# A helical minibinder against a non-ribosomal peptide synthetase

A phenylalanine on one of the target's helices marks this site, with a pair of aspartates on one side and a stretch of methionines and tyrosines on the other. The target is a non-ribosomal peptide synthetase from Gammaproteobacteria, possibly just one domain of it, and the binder has 67 residues. Every structure here was computed, and each gain, loss or lack of change is likewise an estimate, never a measurement.

Target: MKYLILLLLAAGGYYAYSSYTKSARQDIPVASYQALLRKAEKTPVTQQEVRLGAKWMAAYVCKDPDFQASGGSSISNCHRKLEIYRDICESRIFDDAPAIFEHISQVKTITKRYLACTGSM

Starting binder: FSSSSSLTREELFDVFEEIKEFLSRNFGGMSAEEAWEEAKRRARERVGADDFNELVRLIMELIIDMN

Modelled complex:
């Protein structure tokens, strides 16, 4: 009982930490493509998580002026294409994909297909 | 006022391998965004504009495959 205050602080800290890590790992949107890859190294990932990671990466690539210029494009042109093709490419690429991705190589491969489909790469 | 806008293919590959080694050593200690920006900065220091465009594309493909 003399540690009751410490347990309450630890529980409060755990709750805040758990909510944050839960966001990054399981039940909240993947914060970045690299966070998705780190998770996929350790555990199977859901199709929804992979969809979120791929969409994050497409947006990230569209916002990079050096990358867009290297391919003869622009940020505005990339965003225009992304607005047109995002949903079509998501359906085309992912509707027949597994519900669970067992291997990180599958995640990398489907992400590259999505990026190519949207024209962001 | 040095311009290094025209590297041989071998020289360009050497620059890319140096950047790849940097990323391999430091990726765990940086966010992916930090790694990408630092890799671009290093490429920009080593090469001219046309070679930079080629390196940028190689580096992005590498970043997508790194975990």

That phenylalanine, the target's F67, met the binder's W36, V56, R57 and M60. Each trial mutated the best design so far and was compared with it.

## The rim along helix 2

The first trial made A32→E, where the binder's alanine had packed on the target's Q34. The result was a predicted loss. The glutamate reached both V30 and Q34 of the target, but the binder's W36 lost its packing on the target's Y60, so the longer side chain may have nudged helix 2 out of place.

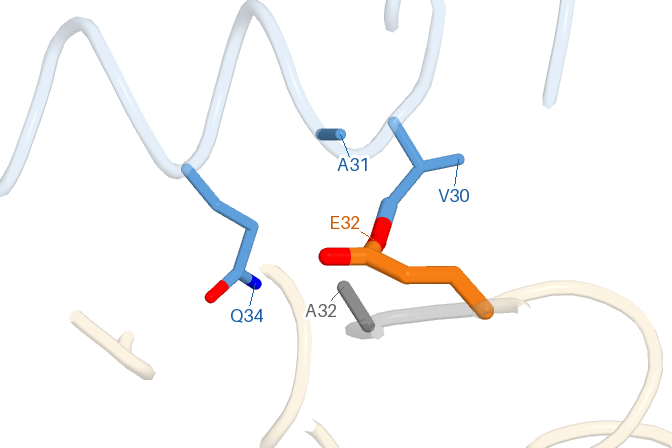
A32→E near the target's V30 and Q34, with the old side chain gray, the new one orange and target residues blue. The close-ups each come from a single predicted structure, whose polar contacts are dashed; the text counts only contacts that most of the models share.

Next came E33→Y/E37→R. The binder's E33 had only grazed the target's Y60, and its E37 lay near the like-charged target D64. This variant was predicted to bind worse. The tyrosine packed on Y60, while the arginine found no lasting partner. Removing a repulsion and adding packing looked sensible, and neither mutation could be blamed alone.

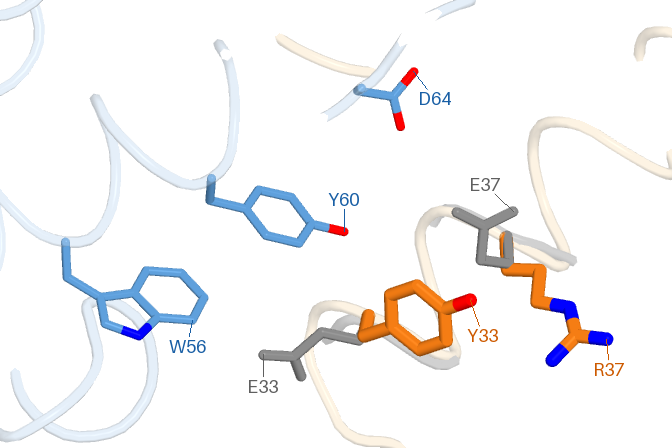
E33→Y/E37→R with the target's W56, Y60 and D64.

## The core and the aspartate pair

V56→Y replaced a helix 3 valine that packed on the target's F67 and S70. It was computed to be strongly unfavorable, leaving no reliable bound model. A space that suited valine probably could not hold an aromatic ring.

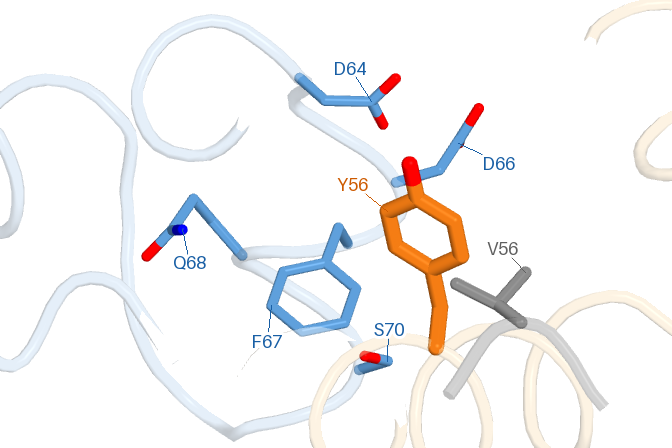
V56→Y, overlaid on the earlier pose, by the target's D66, F67 and S70.

Further along helix 3, I64→Y changed a residue that packed on the target's Y33, M57, K112 and M121 and hydrogen-bonded to Y33 through its backbone. A large predicted loss followed. The tyrosine instead lay against the target's Q34, M57 and Y60, hydrogen-bonding to the last, while the binder's F27 and A32 came off Q34 and its W36 off Y60. The ring apparently did not fit the isoleucine's pocket and shifted the interface.

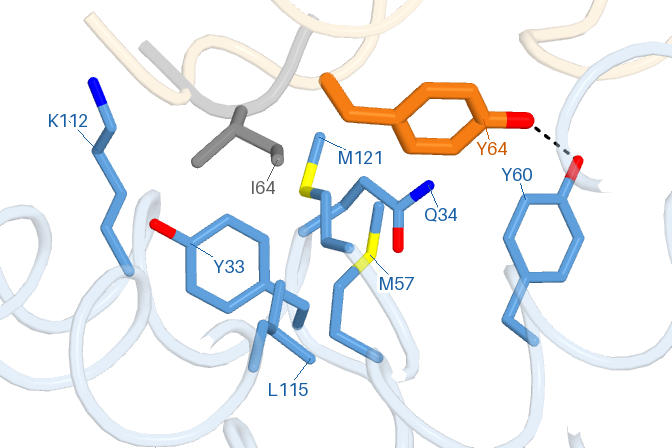
I64→Y among the target's Y33, Q34, M57, Y60, K112 and M121.

On helix 2, the binder's K40 formed salt bridges with the target's D64 and D66. K40→E reversed that charge and was predicted to impair binding severely. No convincing complex emerged, as might be expected from setting a carboxylate against two others.

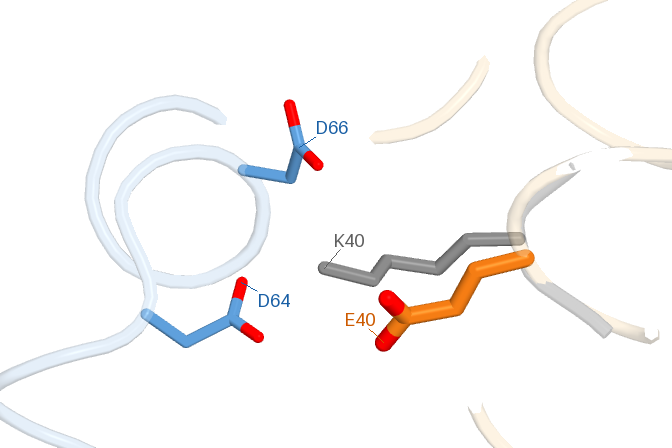
K40→E, overlaid on the earlier pose, facing the target's D64 and D66.

M60→W/D65→Q altered two helix 3 residues. The methionine had packed on the target's V61, F67 and M121; the aspartate had made a salt bridge with the target's K112 and a backbone hydrogen bond to K108. The pair was predicted to bind far worse and could not be placed with confidence. Crowding by tryptophan was a plausible cause, though the two mutations were not separated.

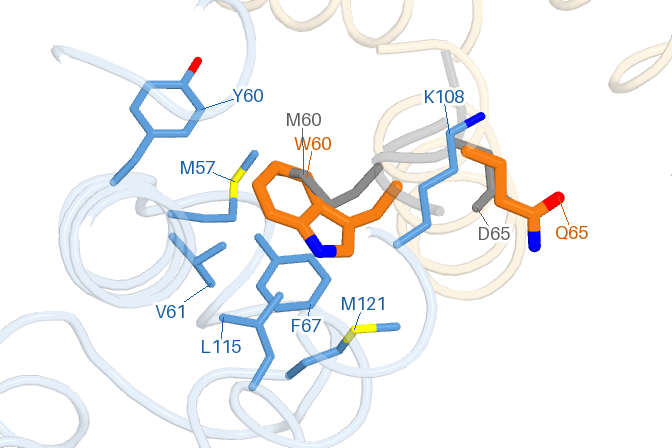
M60→W/D65→Q with the target's V61, F67, K108 and M121.

## The C terminus and the length of helix 2

The binder's last residue, N67, packed on the target's L37, E41 and I104 and hydrogen-bonded to E41 and K108. N67→R was computed to be unfavorable. Arginine formed a salt bridge with E41 but came near the target's R38 and gave up the other contacts, and the binder's F27 left the target's Q34. The new ion pair seemingly did not cover those costs.

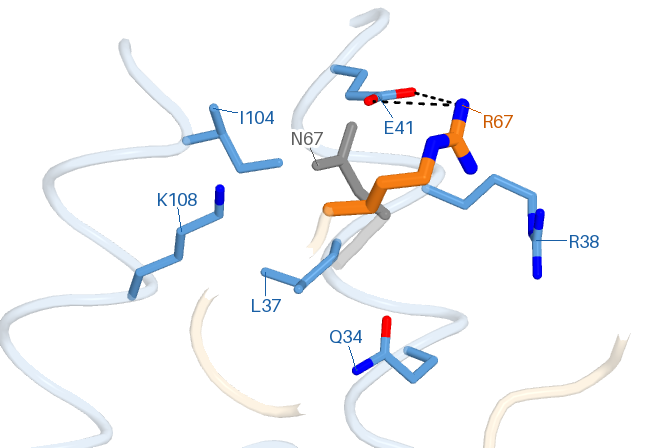
N67→R near the target's L37, R38, E41, I104 and K108.

K40→S put a small, neutral side chain in place of the lysine bridging the target's D64 and D66. The predicted loss was large, with no dependable pose. Since serine brought no repulsion, the positive charge and reach of lysine probably mattered in themselves.

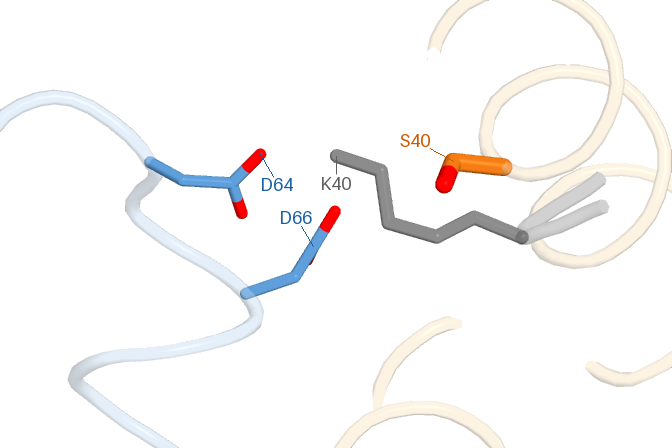
K40→S, overlaid on the earlier pose, opposite the target's D64 and D66.

E33→H changed only the binder glutamate that brushed the target's Y60. It was predicted to improve binding and became the best design so far. Histidine hydrogen-bonded to Y60, which likely turned a marginal contact into a specific one.

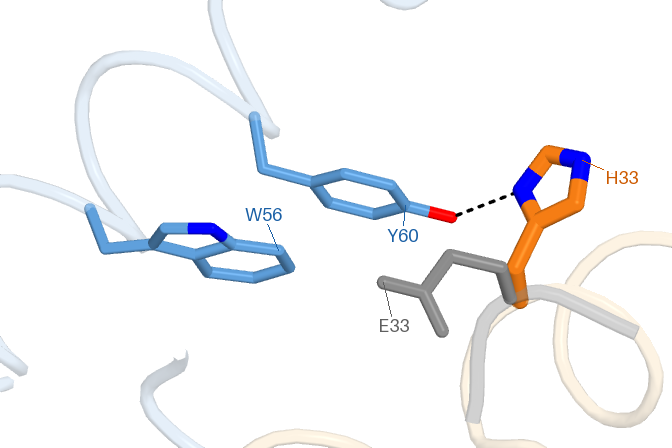
E33→H beside the target's W56 and Y60.

R46→L, in helix 2, replaced an arginine with no persistent target contact. The variant was predicted to bind worse. Leucine made no steady contact either, and the binder's R57 stopped packing on the target's S70. The contacts did little to explain this.

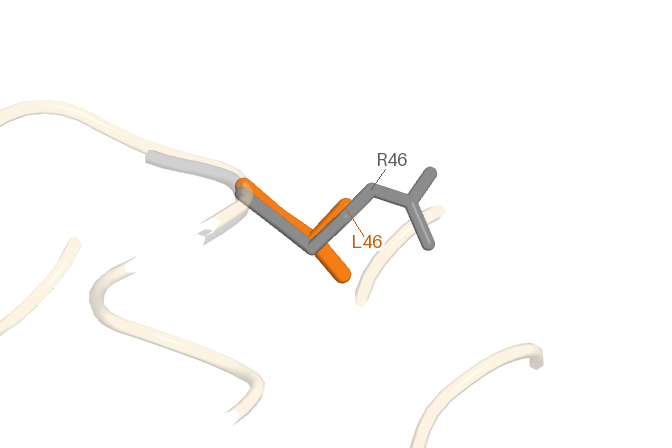
R46→L, with no target residue close enough to draw.

## The end of helix 3, the tail and the rim

The side chain of the binder's I63 only skimmed the target's Q34. I63→E was computed to be highly unfavorable, and the complex could no longer be modelled reliably. So light a contact hardly accounted for that; the isoleucine may have supported the binder's own helical packing.

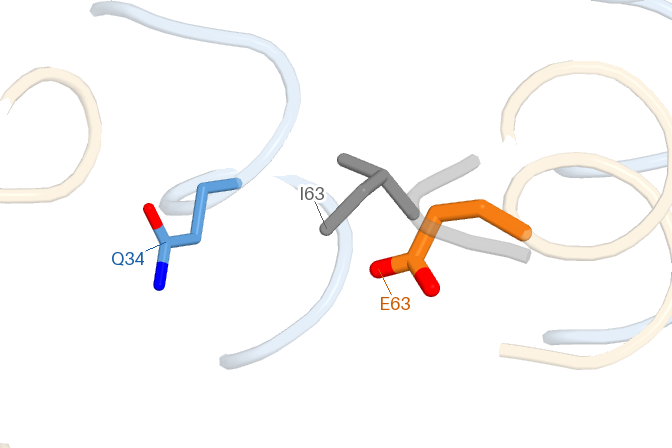
I63→E next to the target's Q34.

V47→A/N67→P combined a loop valine that had no steady target contact with the terminal asparagine, which lay on the target's L37, E41 and I104 and hydrogen-bonded to E41 and K108. Together they gave a predicted gain and were carried forward with H33. Proline packed on the target's L37, R38 and E41 without those hydrogen bonds, and alanine stayed clear of the target. The binder's M60 gained packing on the target's M57, its D65 on K108, and its M66 backbone bonded to Q34. A stiffer tail may have seated this end better, but a contribution from V47→A could not be excluded.

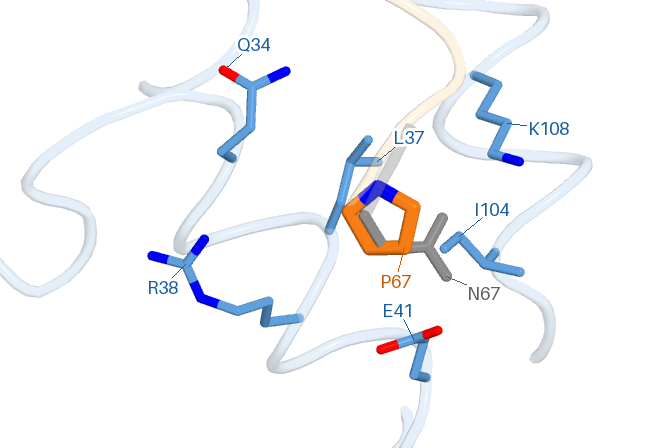
N67→P with the target's Q34, L37, R38 and E41.

H33→A removed the binder histidine that hydrogen-bonded to the target's Y60, and was predicted to impair binding. Alanine scarcely reached Y60, and the binder's M60 slipped off the target's M57. This supported the idea that the hydrogen bond was useful.

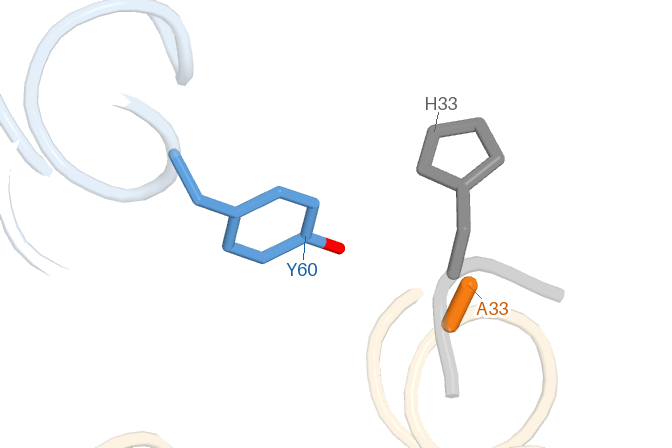
H33→A beside the target's Y60.

I64→V/M66→L changed the isoleucine packed on the target's Y33, K112 and M121, and the tail methionine whose backbone bonded to the target's Q34. The outcome was a predicted loss. Valine kept the isoleucine's contacts and added the target's L115, but leucine merely grazed Q34 and L37, without the backbone bond. The M60 contact with the target's M57 also went. A loosened tail was one possible reason, though either mutation could have been responsible.

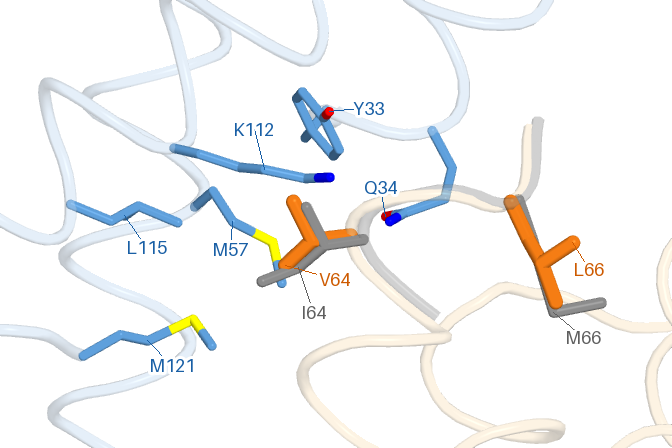
I64→V/M66→L among the target's Y33, Q34, K112, L115 and M121.

D65→N neutralized the binder aspartate that paired with the target's K112 and touched K108. Predicted binding was essentially unchanged, and the aspartate stayed. Asparagine kept the K108 contacts and hydrogen-bonded to K112, while the binder's E61 took up a salt bridge with K112, perhaps compensating for the missing charge.

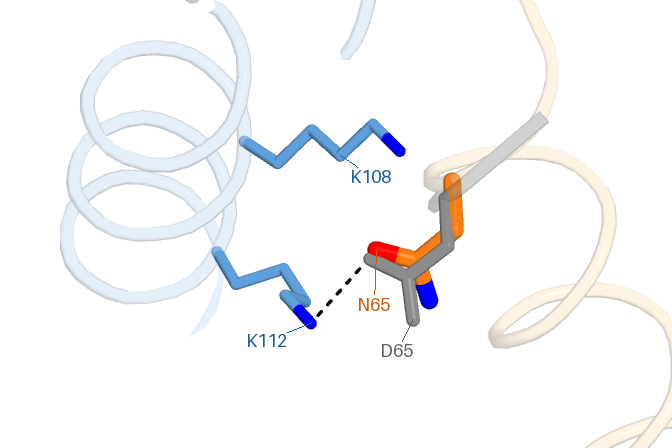
D65→N with the target's K108 and K112.

P67→Y replaced the terminal proline resting on the target's L37, R38 and E41. It was predicted to bind much worse. Tyrosine left that patch for the target's Q34, which lost its contacts with the binder's F27 and I63. The binder's I64 also replaced M60 against the target's M57. The bulky ring seemed to have pushed its neighbors out of position.

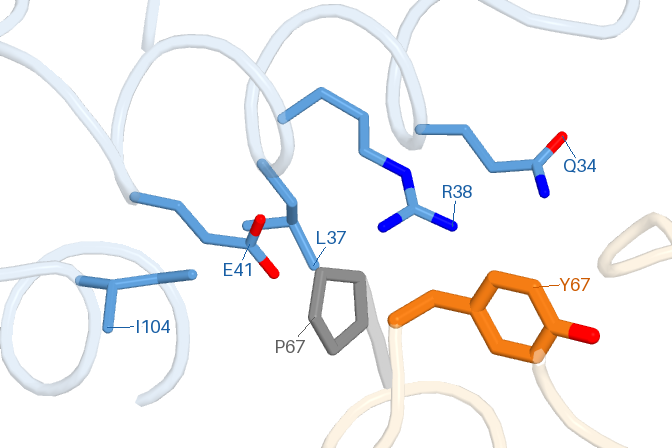
P67→Y near the target's Q34, L37, R38 and E41.

## What the site wants

The best design overall carried E33→H/V47→A/N67→P. It had a confidently modelled interface and was predicted to bind far better than the starting binder.

Final binder: FSSSSSLTREELFDVFEEIKEFLSRNFGGMSAHEAWEEAKRRARERAGADDFNELVRLIMELIIDMP

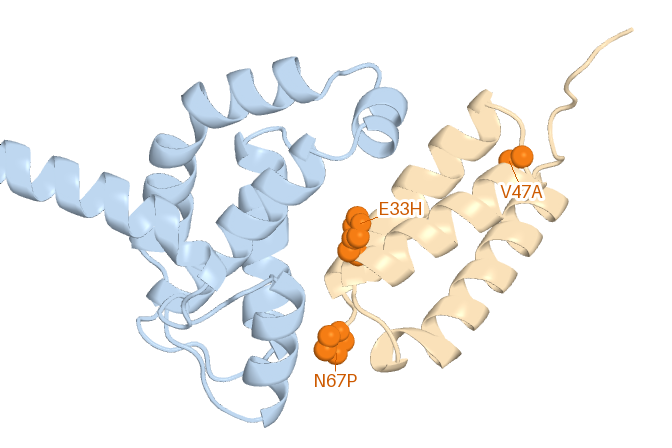
The final complex, with the target pale blue, the binder pale orange and the mutated side chains as orange spheres.

The predictions favored a core of moderately sized hydrophobic binder residues: V56 and M60 on the target's F67, and I64 against its Y33 and M121. The binder's W36 lay alongside, on the target's Y60, D64 and F67, but was never varied. The target's D64 and D66 called for a long positive side chain at binder position 40, with R44 also pairing with D66. At the edges, the models preferred histidine at binder position 33 to hydrogen-bond with the target's Y60, and a compact residue at 67 over the target's L37 and E41, with proline best in the company of A47. Binder position 65 accepted aspartate or asparagine.

The predictions argued against tyrosine at binder positions 56, 64 and 67, arginine at 67, glutamate at 32 or 63, and loss of the positive charge at 40. They also counseled care with the binder's R46 and I63, where substitutions were costly despite little or no side-chain contact with the target.